The target was the regulatory protein RecX from Flavobacteriaceae.

Target sequence: MNQESNYLSFDDAKRKLEHYCAYQDRCHSEVVNKLFSLRITPQIHDEIIVHLIEHNFLNEERFAKSFVRGKHRLSAWGKNRITSELKLRNINSRLITIALTEINDEEYYQTFDRISENKWIQLTDSDIQKKKQKFQAYLFRKGYAMNDIIEKTNELEKES

Starting minibinder sequence: MTIDEKITLTLFEIYLEARKEVLGIDSTGPNSDPLDDDDSEETNQIIATAFKIYGILQKILAAQ

Computed backbone of the complex, before any changes:
């Protein structure tokens, strides 16, 4: 159990991971990656993770809700992209469904409308089909539903 | 989840796989997302194809 000055003690490792989780909500995969990046011996990883869960430093539902709020409000991500990224982080579908309710439909479509109008104005292509293609690709990459994108495209084209 | 929502999510996830395998695009950094910066003609064409597939599927579903 005793470590040379070049290795973290179990207690020091716990405190570092507590700080990592306290700074921002984390998922399991982020905690695992952090343990490896700090070169913490693998033999104590599970015990540290159990400690973090037991003391509520690590909570997957709290993480998922924060992820939804942050990505939508700060990066204007649509639900498809948020869902796909949460899946990649091993968040189960029940938690994803719960987390998505953090953004109500009014807020969601206000953001969608804003970024759509801004992008349409930004694109200056003289070829209308090329403009529409770039517009739709942008909103698709942001993760918005294709029916919403198509409807918005028609609306903005008609108004211009 | 409606059928339309399932189709859209599926096409988005297929795009993510194509991006990683065909385009060689990876996530880098904690707050970096190359999806937002990738407006290449190749990427736009892949996504345009996804919209064509979506349109075909909607026509098939409407015929039922």
């Amino acid at each position: 159990m005793n470590q040379e000055s070049n290795y973290l003690s179990f207690d020091d490792a716990k405190r570092k991971l507590e700080h990592y989780c306290a700074y921002q909500d984390r998922c399991h995969s982020e905690v695992v990656n952090k343990l490896f990046s700090l070169r913490i011996t693998p033999q104590i990883h599970d015990e540290i993770i159990v400690h973090l869960i037991e003391h509520n430093f690590l909570n997957e539902e709290r993480f998922a809700k924060s992820f939804v709020r942050g990505k939508h409000r700060l990066s204007a991500w649509g639900k498809n992209r948020i869902t796909s990224e949460l899946k990649l982080r091993n968040i189960n579908s029940r938690l994803i469904t719960i987390a998505l309710t953090e953004i109500n439909d009014e807020e969601y479509y206000q953001t969608f409308d804003r970024i759509s109008e801004n992008k349409w104005i930004q694109l200056t292509d003289s070829d209308i089909q090329k403009k529409k293609q770039k517009f739709q690709a942008y909103l698709f990459r942001k993760g918005y539903a294709m029916n919403d994108i198509i409807e918005k495209t028609n609306e903005l084209e008609k108004e211009s | 989840m409606t059928i339309d929502e399932k189709i859209t999510l599926t096409l988005f996830e297929i795009y993510l796989e194509a991006r990683k395998e065909v385009l060689g695009i990876d996530s880098t950094g904690p707050n970096s997302d190359p999806l937002d910066d990738d407006d290449s003609e190749e990427t736009n064409q892949i996504i345009a194809t996804a919209f064509k597939i979506y349109g075909i599927l909607q026509k098939i579903l409407a015929a039922q």

All structures and binding effects described here were computed, not measured.

The first variant, F12Y/T43D, was predicted to improve binding. In the binder's first helix, Y12 kept the phenylalanine's contacts with target N80, R81, S84, F140 and R141. In the third helix, T43 had only grazed target R141, whereas D43 formed a salt bridge with it. That charge pairing was a plausible source of the gain, although neither replacement was tested alone. Both entered the working design.

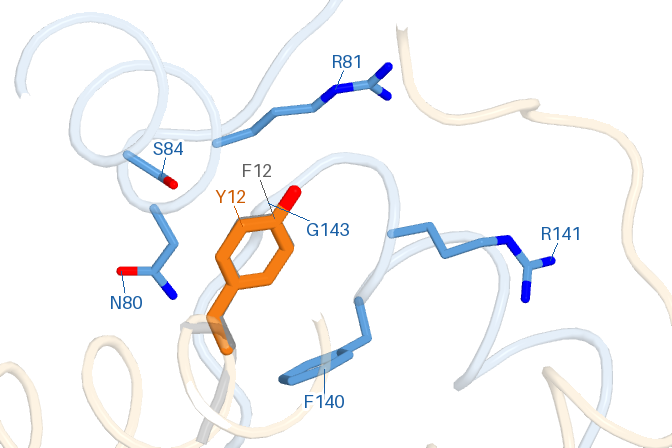
F12Y is shown with target N80, R81, S84, F140 and R141, with the old side chain gray, the new one orange and target residues blue. Dashes in these pictures mark polar contacts in a single prediction; a bond that most other predictions lack is treated as absent in the text.

With T8W, predicted binding was unchanged. In the first helix, T8 had rested against target A145. The larger tryptophan instead reached target N80, R81, F140, G143 and M146 and hydrogen-bonded to the Y144 backbone. Binder L9 and Y12 both lost contact with target N80, which may have offset the added packing. T8 was retained.

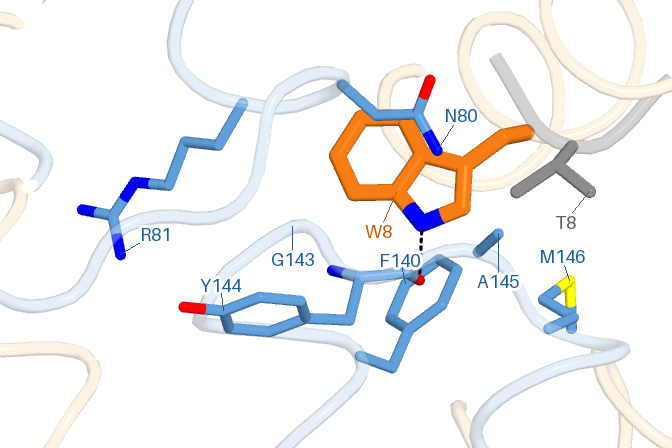
T8W is shown with target N80, R81, F140, G143, Y144, A145 and M146.

S32A/Q45K also left predicted affinity about the same. Binder position 32, in the second helix, had no stable target contact with either side chain. In the third helix, Q45 had brushed target K130 and Q133, and K45 brushed only Q133. Neither replacement was kept.

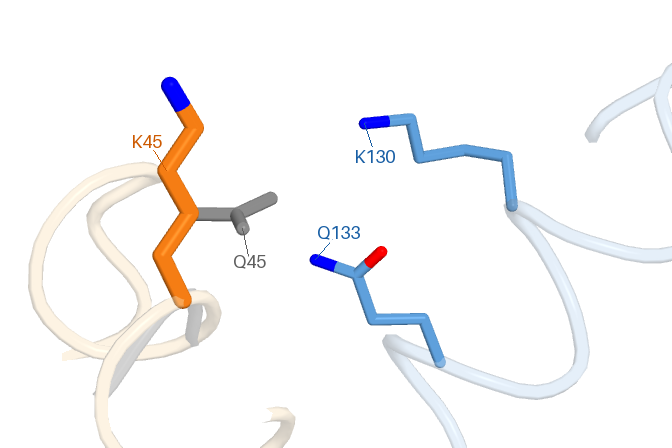
Q45K is shown with target K130 and Q133.

S32A alone was predicted to have no effect on binding and was set aside. Neither residue engaged the target consistently, so the serine hydroxyl appeared dispensable in this working design.

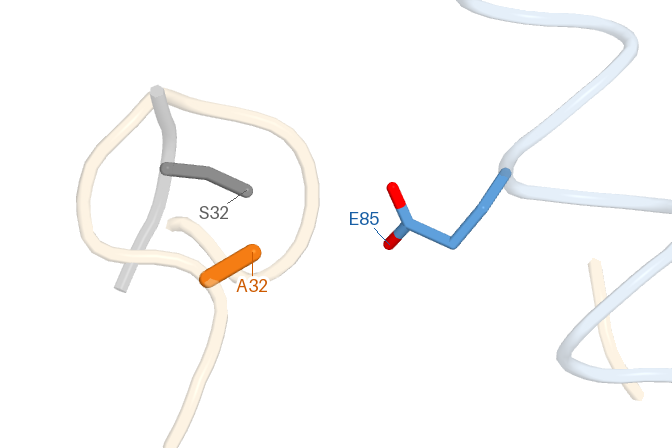
S32A is shown near target E85, with the old binder overlaid on the new pose.

For L57V, predicted binding was unchanged. This third-helix position lay away from the target before and after shortening, and the leucine stayed.

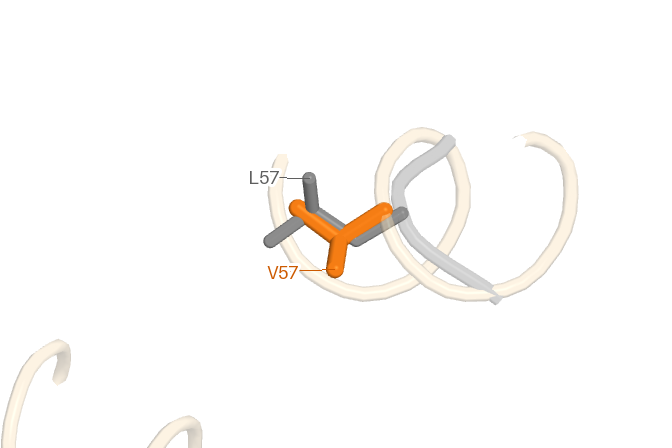
L57V is shown, with no target residue close enough to draw.

E41D was predicted neither to strengthen nor to weaken binding. In the third helix, E41 had formed a salt bridge with target K130, which the shorter aspartate did not maintain. The bridge therefore seemed to contribute little, as is common for ion pairs exposed to water. E41 remained.

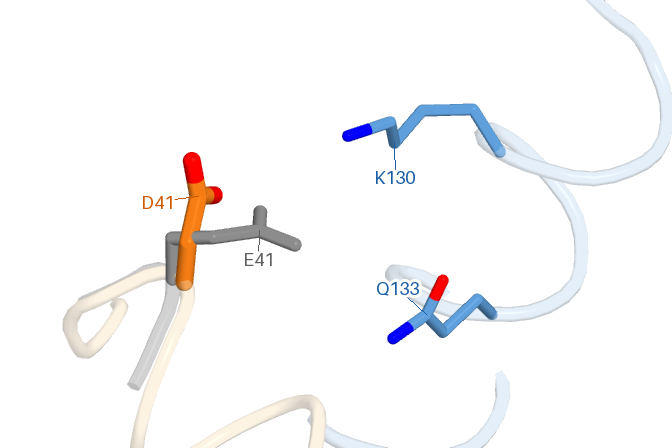
E41D is shown with target K130 and Q133.

Predicted affinity was similar with E17I, which was not adopted. Exchanging a charge for a hydrophobic group at this first-helix position neither made nor removed a target contact.

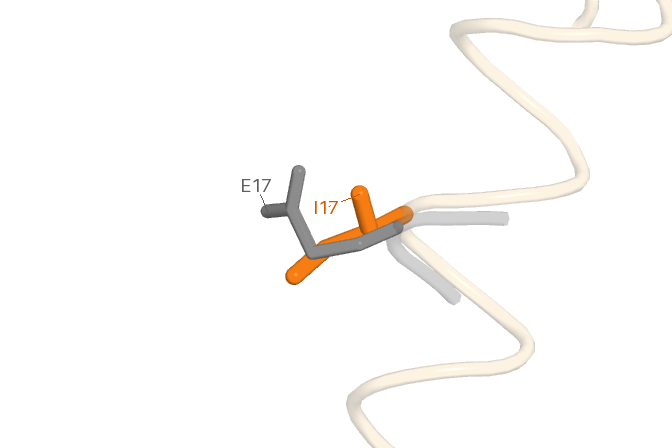
E17I is shown, with no target residue close enough to draw.

E42I likewise left predicted binding unchanged and was dropped. Neither side chain at this third-helix position engaged the target. Elsewhere, the backbone of binder G29 gained a hydrogen bond to target E85, without evident benefit.

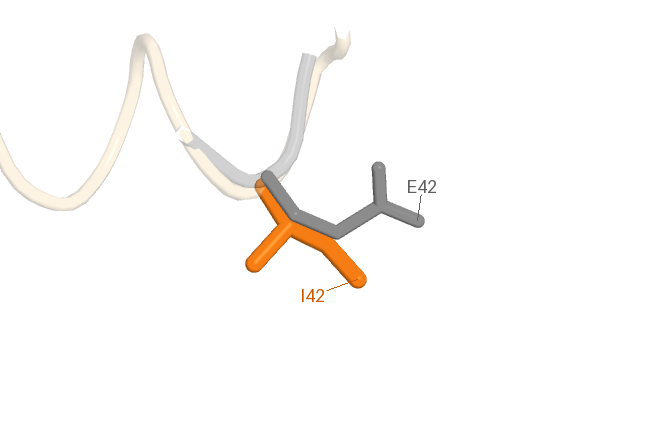
E42I is shown, with no target residue close enough to draw.

P34K was predicted to strengthen binding. Neither proline nor lysine at this second-helix position made a lasting target contact, but nearby binder residues gained some. S32 settled against target W77 and hydrogen-bonded through its backbone to R81, while the G29 backbone bonded to target E85. Removing proline's backbone constraint may have let this segment fit more closely. The G29 bond alone was an unlikely explanation, since it had also appeared with E42I. P34K joined the working design.

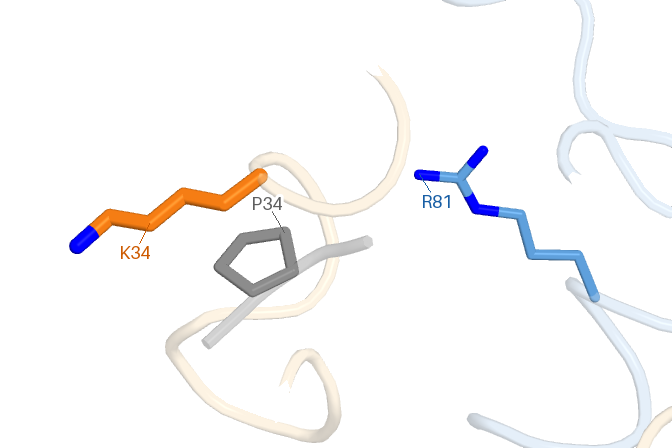
P34K is shown with target R81.

With N44Y, predicted affinity held level. In the third helix, N44 had contacted target A137 and hydrogen-bonded to R141. Tyrosine gave up that bond and lay against target Q133, K134 and A137, while binder D33 lost a salt bridge with target K71. Gains and losses may have balanced, and N44 was kept.

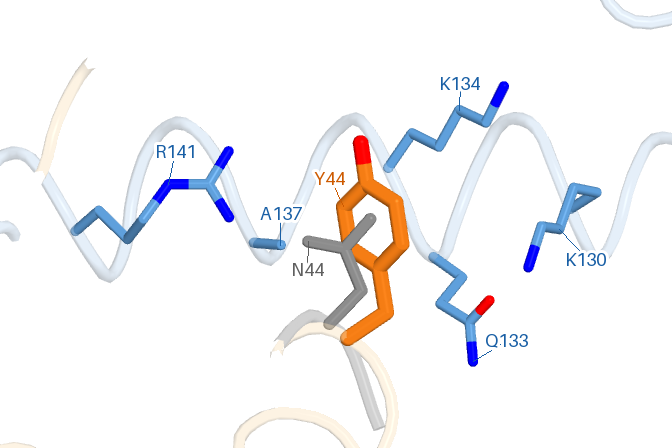
N44Y is shown with target K130, Q133, K134, A137 and R141.

D43M/A50N was predicted to impair binding and was discarded. The uncharged methionine lost the salt bridge to target R141. Farther along the third helix, A50 had grazed target M146, and N50 made only marginal contact with F140 and M146. Binder G29 and S32 also lost contacts with target E85, and S32 with W77. The result fitted a useful role for D43, but placing a polar amide beside hydrophobic residues could also have contributed.

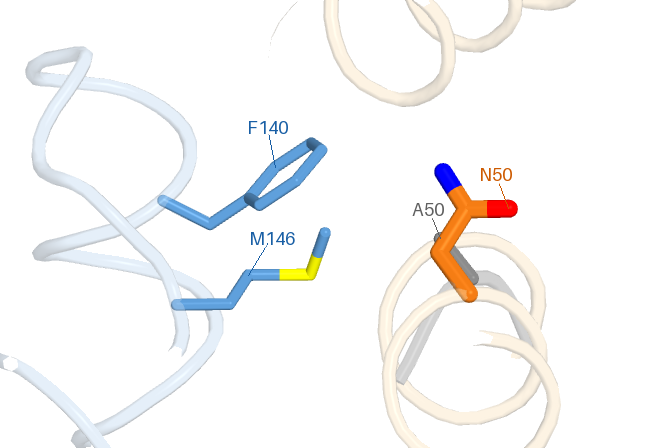
A50N is shown with target F140 and M146.

Predicted affinity was lower for L11M/Y54P, which was not carried forward. In the first helix, M11 preserved the leucine's contact with target M146. In the third, Y54 had covered target M146 and I150, whereas P54 scarcely reached M146. Lost hydrophobic packing and proline's tendency to disrupt helices made Y54P the likelier cause, though it was not isolated.

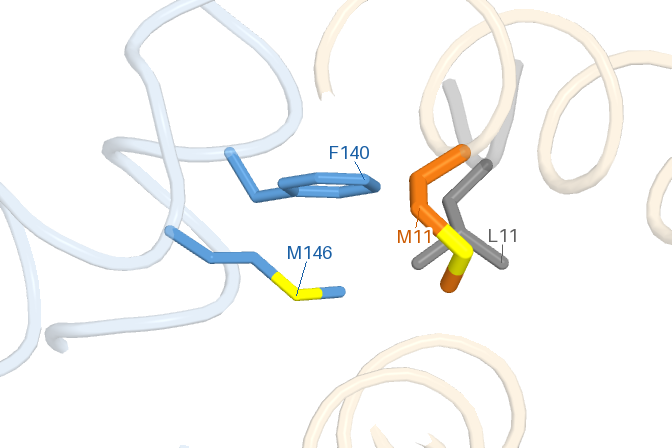
L11M is shown with target F140 and M146.

Y15L/A50I reduced predicted binding, and the working design stood. First-helix Y15 had lain against target F140 and R141, but leucine contacted only F140. I50 added packing with target F140 and M146. Meanwhile, binder R19 came close to target R141, a like charge, and binder S32 and L35 lost contacts. Either removal of the aromatic ring or crowding at position 50 could have disturbed the fit.

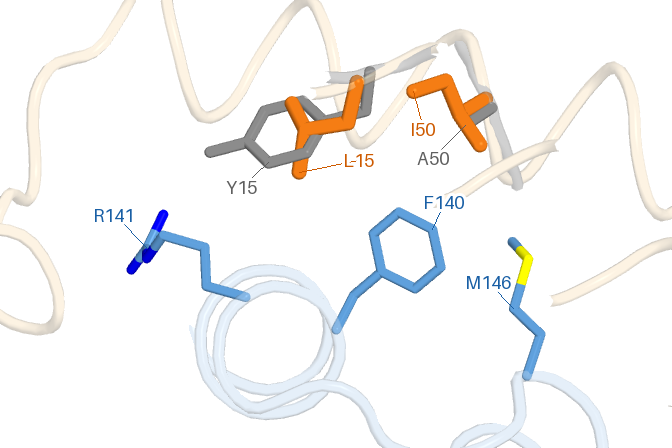
Y15L and A50I are shown with target F140, R141 and M146.

L35D/D38Q was predicted to weaken binding and was not kept. Second-helix L35 had nestled against target R81 and R141, and aspartate engaged neither despite its complementary charge. In the following loop, Q38 preserved the backbone hydrogen bond to target R141. Binder G29 and S32 again lost contacts. Nonpolar packing against the arginines may have mattered at position 35, although removing the charge at 38 could have shared the blame.

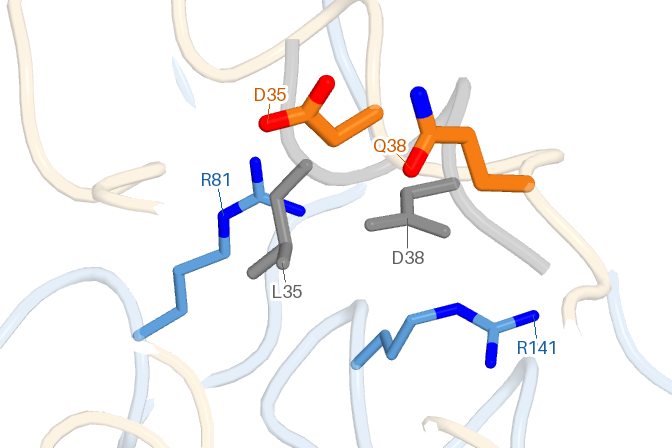
L35D and D38Q are shown with target R81 and R141.

T8N made no appreciable difference to predicted affinity, so T8 stayed. Asparagine kept the contact with target A145 and added a hydrogen bond to the M146 backbone, while binder A48 lost touch with target Q133. As with tryptophan here, an added bond brought no net gain.

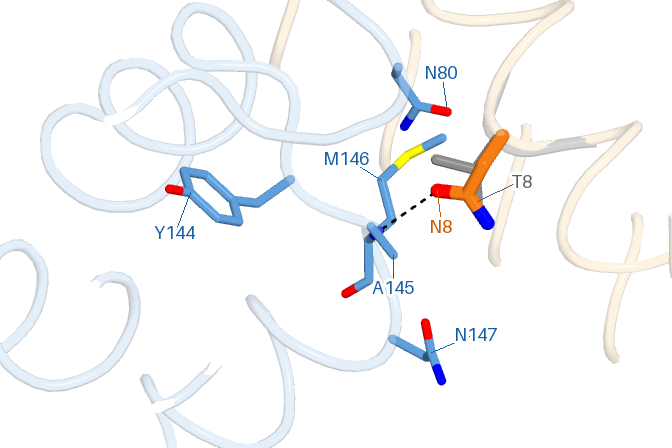
T8N is shown with target N80, Y144, A145, M146 and N147.

With I47Y, predicted binding was sharply reduced. Third-helix I47 had fitted against target A137, F140 and R141. Tyrosine kept A137 and F140, reached M146 and hydrogen-bonded to Q136, but lost R141. Binder L11 separated from target M146, S32 lost its packing with target W77 and E85, and binder R19 approached the like-charged target R141. The ring was probably too large for this site and shifted the surrounding interface. I47 was retained.

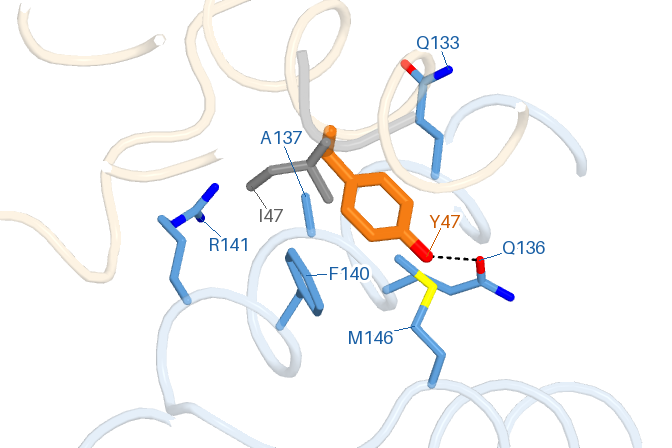
I47Y is shown with target Q133, Q136, A137, F140, R141 and M146.

N44E left predicted binding unchanged and was not adopted. Glutamate exchanged the asparagine's contacts with target A137 and R141 for a salt bridge with K130. Together with N44Y, this suggested that position 44 could use different partners to similar effect.

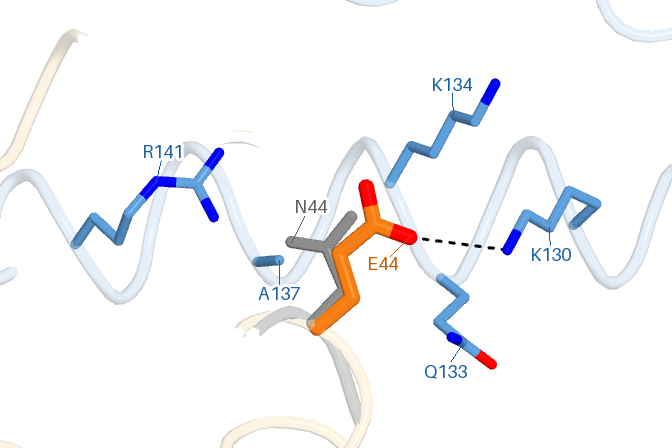
N44E is shown with target K130, Q133, K134, A137 and R141.

The best design overall carried F12Y/P34K/T43D. Its predicted affinity was much higher than that of the starting design, and its interface was modelled with confidence.

Final minibinder sequence: MTIDEKITLTLYEIYLEARKEVLGIDSTGPNSDKLDDDDSEEDNQIIATAFKIYGILQKILAAQ

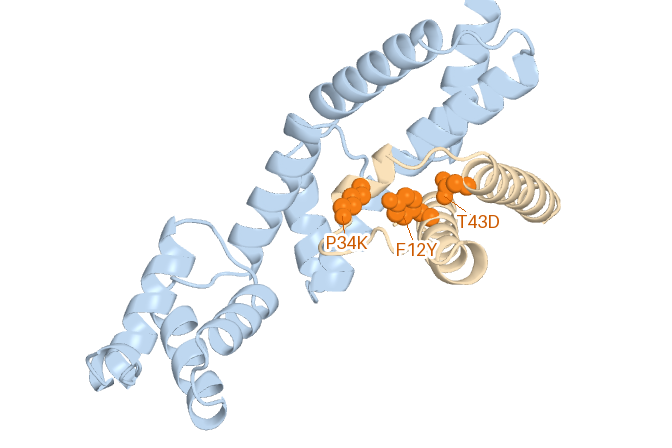
The final complex is shown with the target pale blue, the binder pale orange and side chains that differ from the start as orange spheres.

The predictions favored a binder that enclosed target F140 and R141 with aromatic residues at 12 and 15 and a compact hydrophobic residue at 47. Binder L11, F51 and Y54 extended this surface over target M146, with F51 and Y54 also covering I150, although F51 was never varied. Around target R81 and R141, the favored arrangement combined a nonpolar residue at 35, a carboxylate at 43 and the salt bridge from the untested D36 to R81. Lysine was preferred to proline at 34, apparently through the fit of the neighboring segment against target W77, R81 and E85.

Replacements at binder positions 8, 17, 41, 42, 44, 45 and 57 brought no predicted gain, even when they added contacts. The clearest thing to avoid was a bulky aromatic at 47. On the weaker evidence of paired replacements, the predictions also disfavored proline at 54, aspartate at 35, enlarging A50, and losing the ring at 15 or the charge at 43.